Mutating a minibinder against a YdeI/OmpD-associated family protein

The starting design was an 89-residue helical minibinder, set against a YdeI/OmpD-associated family protein from Flavobacteriaceae. All structures were models, and every effect on binding was computed from them rather than measured.

Target sequence: MPEELNRILNSNKELNTSFKALIPGKRHEYCEYISEAKREATKLKRLEKITPMIIKGVGLYDKYKNC

Starting design: GLPSLEEILQHAGPKDLYRIVKRQVRKVLKRVKSKRSRRKLRRALKNMIKHYRRYRRALKRDADDEVVDAFLHEFMIEAHKGLKLLKQQ

Backbone model:
């Protein structure tokens, strides 16, 4: 669990509940996406992107699975 | 029962999708005899590897989200072309 993601989940109950409702594979996708960023600024931008996706209950790559 | 390759890949992230499709295309290339099919498989493999590497480099250099998504989209197109060719074998 990336520290930056963990902090946001601990401070946002709705987001935490939505994240924990994801299947393990989708949770892993989000964790890797944040961890792979080197700079804090990039991690925060990625967290902004994924927050509404997590609330919707979708995985990071779900939009590509209809090809 | 054991899930099908397509079912497994339905839940796979880009790294696992890349690894599995690459392995399966290489495996099929060892036994496919048609020159046309071999050419299509090799082209799909080459394109998929190229676009996956661009996507990974963008991630590693903290590229803007739009750039990462564009390269990921191109990789996903090529990976699904590879899957389609595998189904035809």

The binder sat on the target mainly through helix 3, helix 4 and the loop between them. From helix 3, Tyr55 hydrogen-bonded to target Tyr61, Arg56 paired with target Glu36, and Leu59 rested on target Tyr33. Loop residue Asp62 nestled against target Ala37, Lys38, Arg39 and Thr42. Along helix 4, Asp65 and Asp69 met target lysines, Leu72, His73 and Met76 gathered around target Tyr64, and His80 reached target Cys67. Nearer the binder's N-terminus, Gln10 and Pro14 touched target Lys65 and Tyr61, respectively.

Trial 1. Leu59 to Phe with His80 to Gln ranked worse than the starting design. Leu59 had lain against target Tyr33, and His80 against target Cys67. The variant could not be placed reliably, so its contacts were unknown. Crowding by the phenyl ring or loss of the histidine's packing may have contributed.

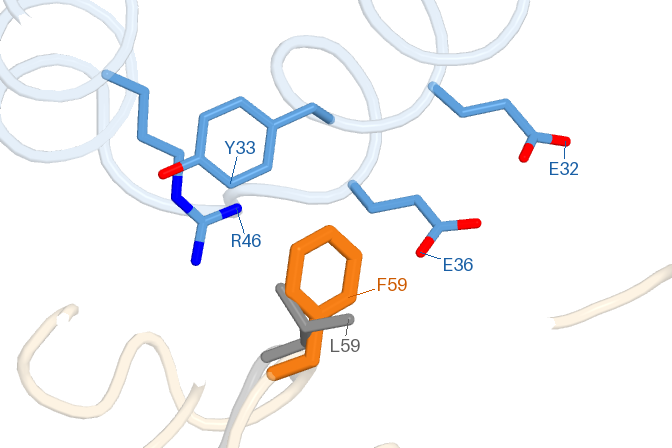
Leu59 to Phe near target Tyr33, Glu36 and Arg46, with the old side chain gray, the new one orange and target residues blue. The close-ups each come from a single predicted structure, whose polar contacts are dashed; the description keeps to bonds found in a majority of the models.

Trial 2. With Lys60 to Asp and Asp62 to Val, computed binding went down. Lys60 had bonded to target Lys38 through its backbone. Asp62 had formed a salt bridge with target Arg39 and hydrogen bonds to Thr42 and the backbone of Lys38 and Arg39. No dependable pose emerged, but valine's nonpolar side chain could not supply such bonds, a likely cost.

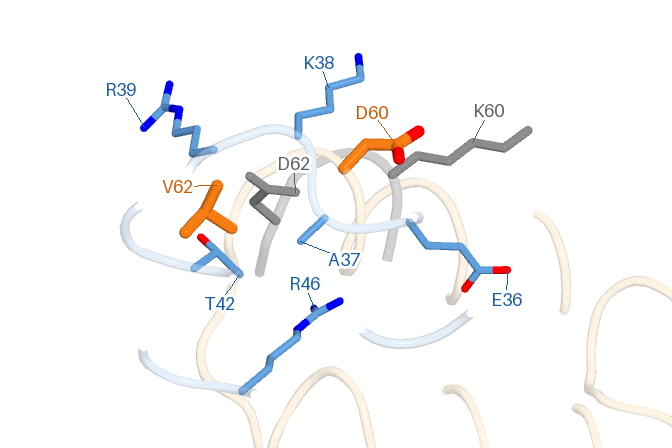
Asp62 to Val and Lys60 to Asp beside target Lys38, Arg39 and Thr42.

Trial 3. Asp62 to Tyr and His80 to Tyr gave a large predicted loss. The binder's position became uncertain. A bulky phenol probably suited the target loop at Ala37 to Arg39 poorly compared with a compact carboxylate, though the larger ring at the site facing target Cys67 could also have mattered.

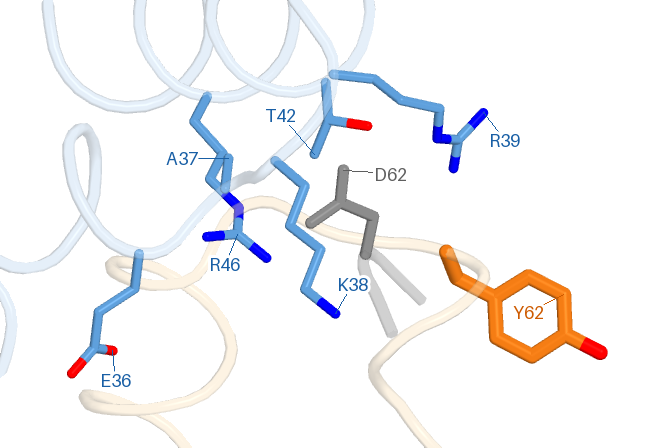
Asp62 to Tyr, with the variant laid onto the earlier pose near target Ala37, Lys38, Arg39 and Thr42.

Trial 4. Leu59 to Arg plus Asp62 to Gln ranked far worse. Glutamine could still hydrogen-bond but lacked the charge that had paired with target Arg39, while arginine replaced a hydrophobic contact on target Tyr33 with a cation near target Arg46. Without a trustworthy model of the complex, both explanations remained inferences.

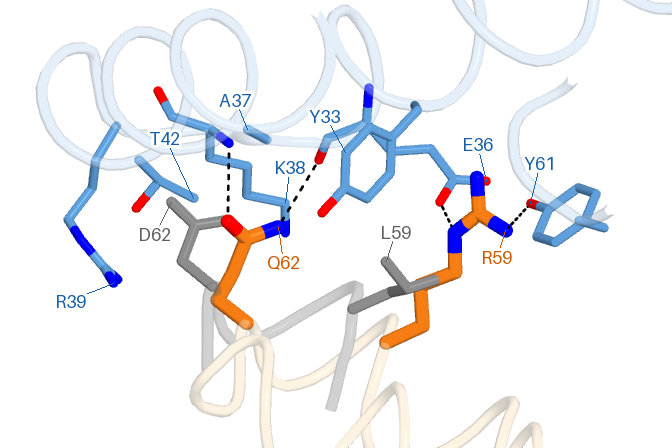
Asp62 to Gln and Leu59 to Arg with target Tyr33, Lys38, Arg39 and Thr42.

Trial 5. Leu59 to Phe, this time with Asp69 to Trp, underperformed by a wide margin in silico. Asp69 had bridged target Lys49 and Lys63, and a large neutral indole offered those lysines no countercharge. That plausibly explained the steeper drop than in trial 1, although the new contacts were unresolved.

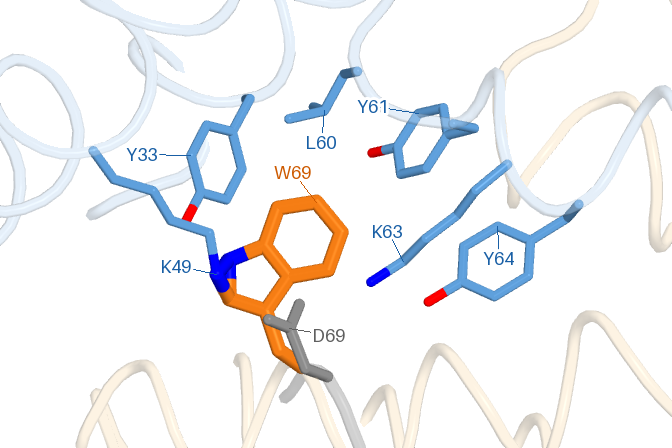
Asp69 to Trp among target Tyr33, Lys49, Lys63 and Tyr64.

Trial 6. Gly13 to Asp and Leu59 to Asp lowered computed binding. Gly13 had only grazed target Glu29 and Tyr61, whereas Leu59 had leaned on target Tyr33. The variant found no clear placement. Its new carboxylates may have been repelled by target Glu29 and Glu36, and aspartate offered little hydrophobic surface to Tyr33.

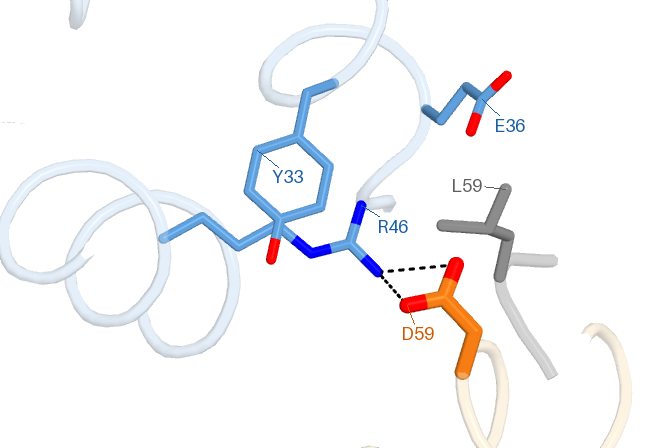
Leu59 to Asp near target Tyr33, Glu36 and Arg46.

Trial 7. Ala12 to Leu together with Asp69 to Asn produced a predicted loss. Ala12 had made only glancing contact with target Lys65. Asparagine kept roughly the shape of Asp69 without its charge, so weaker attraction to target Lys49 and Lys63 was a reasonable reading. An unsettled pose and the accompanying leucine left it unproven.

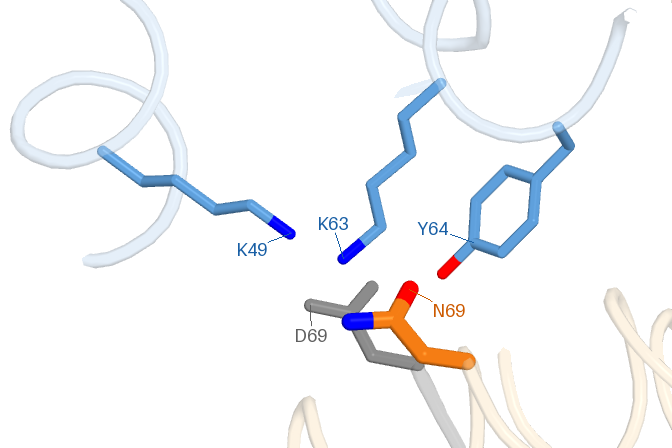
Asp69 to Asn beside target Lys49, Lys63 and Tyr64.

Trial 8. After Pro14 to Asp and His80 to Val, computed binding fell sharply. Pro14 had rested its ring on target Tyr61, and His80 had touched target Cys67. No replacement contacts could be assigned. Proline often packs well on aromatic rings, so exchanging it for a charge may have hurt, as may valine's shorter reach.

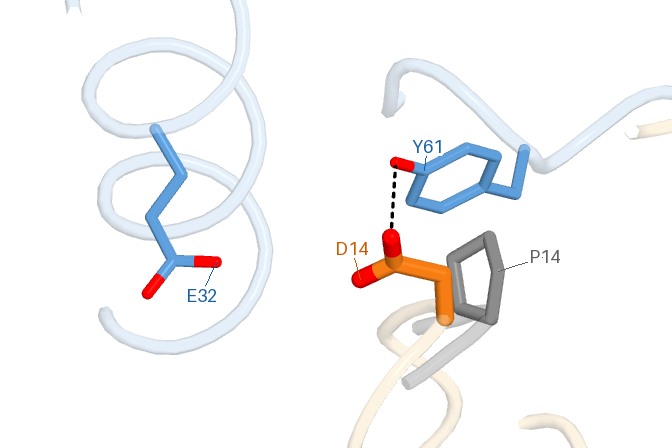
Pro14 to Asp with target Glu32 and Tyr61.

Trial 9. Leu59 to Ile with Leu72 to Phe ranked worse. Leu59 had contacted target Tyr33, and Leu72 had lain against target Tyr61 and Tyr64. Both replacements were hydrophobic, which suggested that shape mattered at one or both sites, but the modelled arrangement was too doubtful to show where.

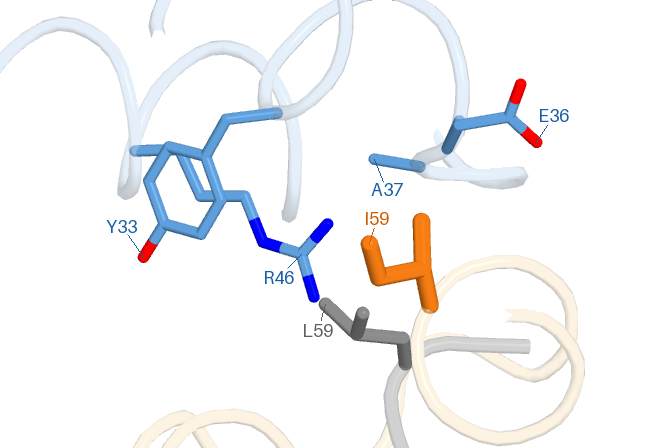
Leu59 to Ile near target Tyr33, Glu36, Ala37 and Arg46.

Trial 10. Pro14 to Ala and Asp62 to Gln brought a large predicted loss. The pose was again indeterminate. Alanine offered less surface to target Tyr61, and glutamine removed the negative charge facing target Arg39. The similar result in trial 4 cast suspicion on the glutamine without isolating it.

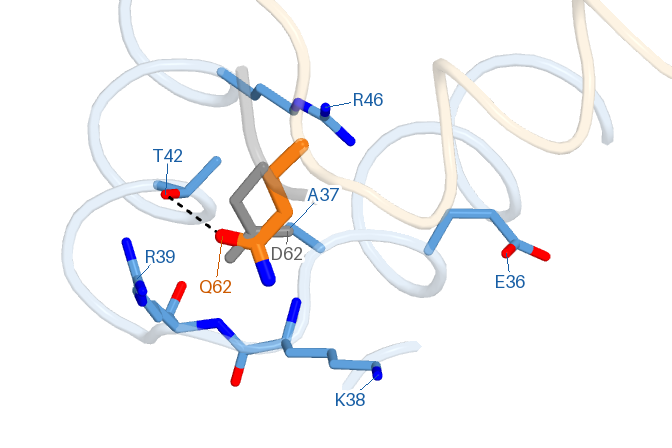
Asp62 to Gln beside target Ala37, Lys38, Arg39 and Thr42.

Trial 11. Leu59 to Met and Lys60 to Pro underperformed in silico, leaving the starting sequence as the working design. The original residues had touched target Tyr33 and Lys38, respectively, and the variant yielded no credible pose. Proline lacks a backbone amide hydrogen and may have distorted the end of helix 3, obscuring whatever methionine did.

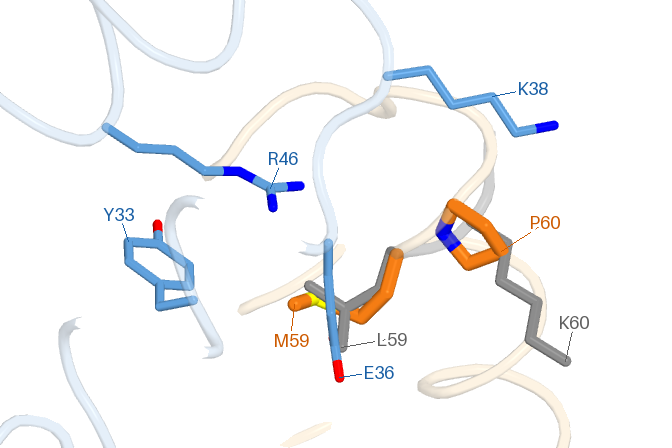
Leu59 to Met and Lys60 to Pro with target Tyr33, Glu36, Lys38 and Arg46.

Trial 12. Asp62 to Glu, made alone, outperformed the working design in silico and was carried forward. Glutamate preserved the salt bridge to target Arg39 and the hydrogen bonds to Thr42 and the backbone of Lys38 and Arg39, and it added packing against Arg39. The extra methylene apparently allowed a closer fit while retaining the carboxylate that valine, tyrosine and glutamine had lacked.

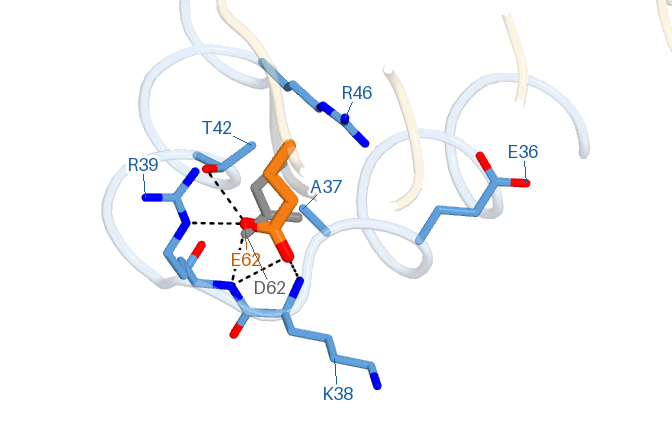
Asp62 to Glu beside target Ala37, Lys38, Arg39 and Thr42.

Trial 13. Glu62 to Val with Asp65 to Glu ranked far worse than the new working design. Valine removed the carboxylate that had held the target loop. Lengthening Asp65 might also have upset its hydrogen bond to target Tyr33 and salt bridge to target Lys49, but the complex was poorly defined and the effects could not be separated.

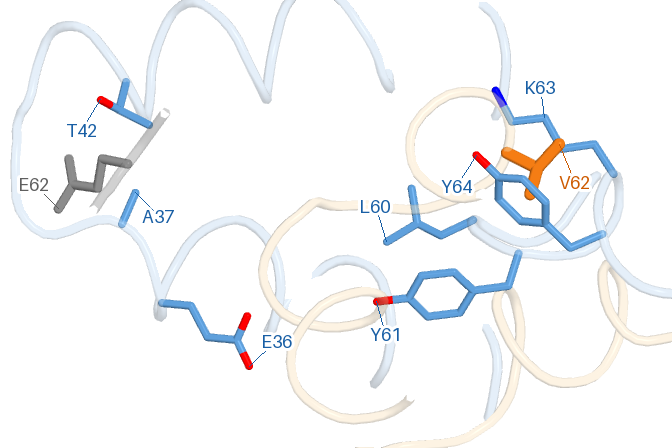
Glu62 to Val, with the variant laid onto the earlier pose and target residues including Glu36, Ala37, Thr42 and Tyr61 drawn.

Trial 14. With Ala12 to Pro and Lys84 to Arg, computed binding went up, and both mutations joined the working design. Neither old residue had held a steady contact in the preceding model. Arg84 now hydrogen-bonded to the backbone of target Cys67, while Pro12 brushed target Glu29. The reach of the guanidinium group or a stiffer binder loop could each have accounted for the gain.

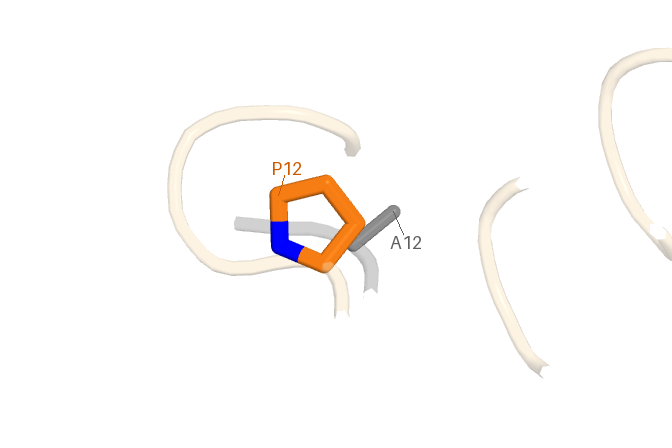
Ala12 to Pro, with no target residue close enough to be drawn.

Trial 15. Leu72 to Asn on its own caused a large predicted loss. Leucine had packed against target Tyr61 and Tyr64, whereas asparagine only skimmed Tyr61. New contacts appeared elsewhere: binder His11 met target Gly25, binder His73 hydrogen-bonded to target Tyr64, and binder Met76 reached target Tyr61. These evidently did not compensate, suggesting that the tyrosine rings needed a nonpolar partner at position 72.

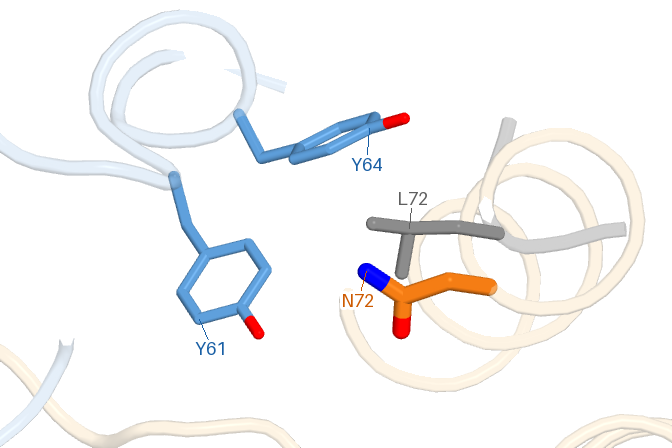
Leu72 to Asn with target Tyr61 and Tyr64.

Trial 16. Glu62 to Tyr plus Ile77 to Glu underperformed heavily in silico. Glu62 had been closely bonded to the target loop, while Ile77 had scarcely reached target Cys67. No firm pose was available, but losing the carboxylate seemed the likelier cause, since every variant without an acid at position 62 had ranked lower.

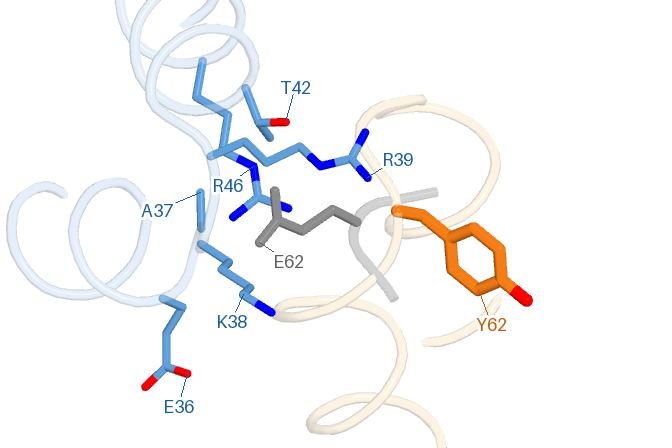
Glu62 to Tyr near target Ala37, Lys38, Arg39 and Thr42.

Trial 17. Leu59 to Met with Arg61 to Ala ranked better, and both were kept. In the working design, Leu59 had by then made only light contact with target Glu36 and Arg46. Met59 settled against target Tyr33 and Arg46, perhaps because its flexible, unbranched chain fitted between them. Ala61 retained just a faint touch on target Arg39, where Arg61 had made a backbone hydrogen bond, although removing a positive charge near that basic loop may have helped. Neither mutation was isolated, but the result made proline the more probable liability in trial 11.

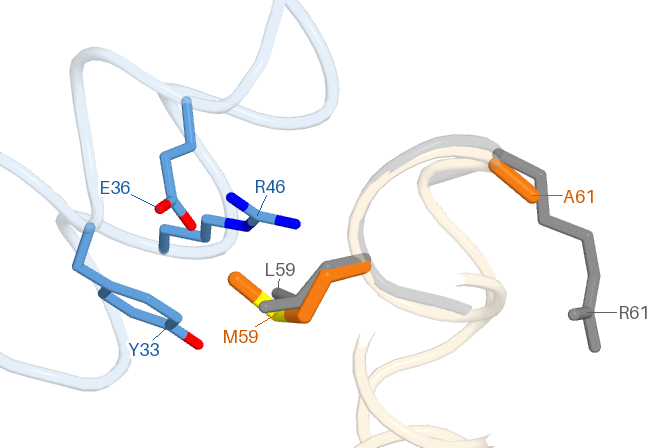
Leu59 to Met and Arg61 to Ala with target Tyr33, Glu36 and Arg46.

Trial 18. Gly13 to Arg and Lys27 to Arg left computed binding about level and were not adopted. Where glycine had grazed target Glu29 and Tyr61, Arg13 lay against Glu29 and formed a salt bridge with target Glu32. Binder Pro12 also gained packing on target Tyr61 and Lys65, while position 27 still had no lasting contact. The added contacts did not explain the flat result.

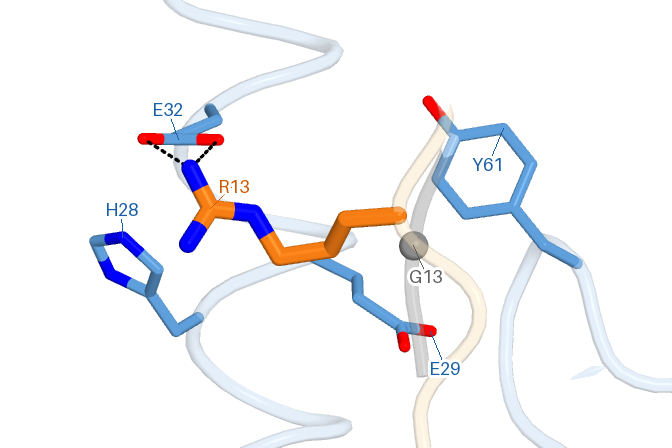
Gly13 to Arg near target His28, Glu29, Glu32 and Tyr61.

Trial 19. Leu9 to Ile ranked about the same, and the working design stood. Neither side chain at this helix 1 position engaged the target steadily. Binder His11 picked up a contact with target Lys65, with no evident benefit.

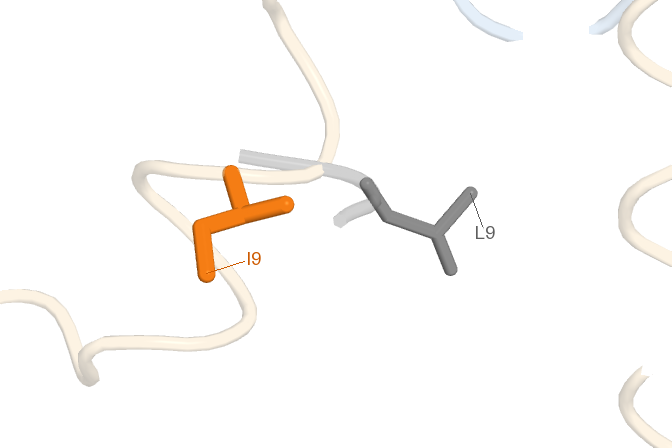
Leu9 to Ile, with the old binder laid onto the new pose and no target residue near enough to be drawn.

The best design overall came from trial 17 and carried Ala12 to Pro, Leu59 to Met, Arg61 to Ala, Asp62 to Glu and Lys84 to Arg. It ranked far better than the start, and its interface was predicted with confidence.

Final design: GLPSLEEILQHPGPKDLYRIVKRQVRKVLKRVKSKRSRRKLRRALKNMIKHYRRYRRAMKAEADDEVVDAFLHEFMIEAHKGLRLLKQQ

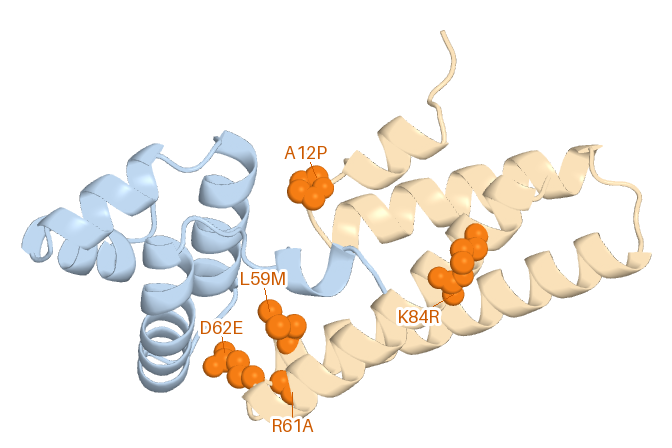
The whole final complex, with the target pale blue, the binder pale orange and the side chains that differ from the start as orange spheres.

Taken together, the predictions favored acidic side chains facing the target's basic patches. Glutamate did best among the residues tried at binder position 62, and in the final model it packed along target Ala37 to Arg39 and hydrogen-bonded to that loop's backbone and to Thr42. Binder Asp65 and Asp69 remained paired with target Lys49, and Asp69 with Lys63 as well, while binder Arg56 met target Glu36.

The target's tyrosines were best served by nonpolar partners: binder Leu72 on Tyr61 and Tyr64, Pro14 on Tyr61, and Met59 on Tyr33. Binder His73 and Met76, never mutated, also covered Tyr64, and His80 and Arg84 offered hydrogen bonds to the backbone at the target's C-terminal end.

The clearest change to avoid was replacing Leu72 with polar asparagine. On the less direct evidence of paired mutations, the predictions also disfavored neutral residues at binder positions 62 and 69, charged or aromatic ones at 59, and proline at 60. They favored keeping the acidic anchors and closely fitted hydrophobic side chains intact.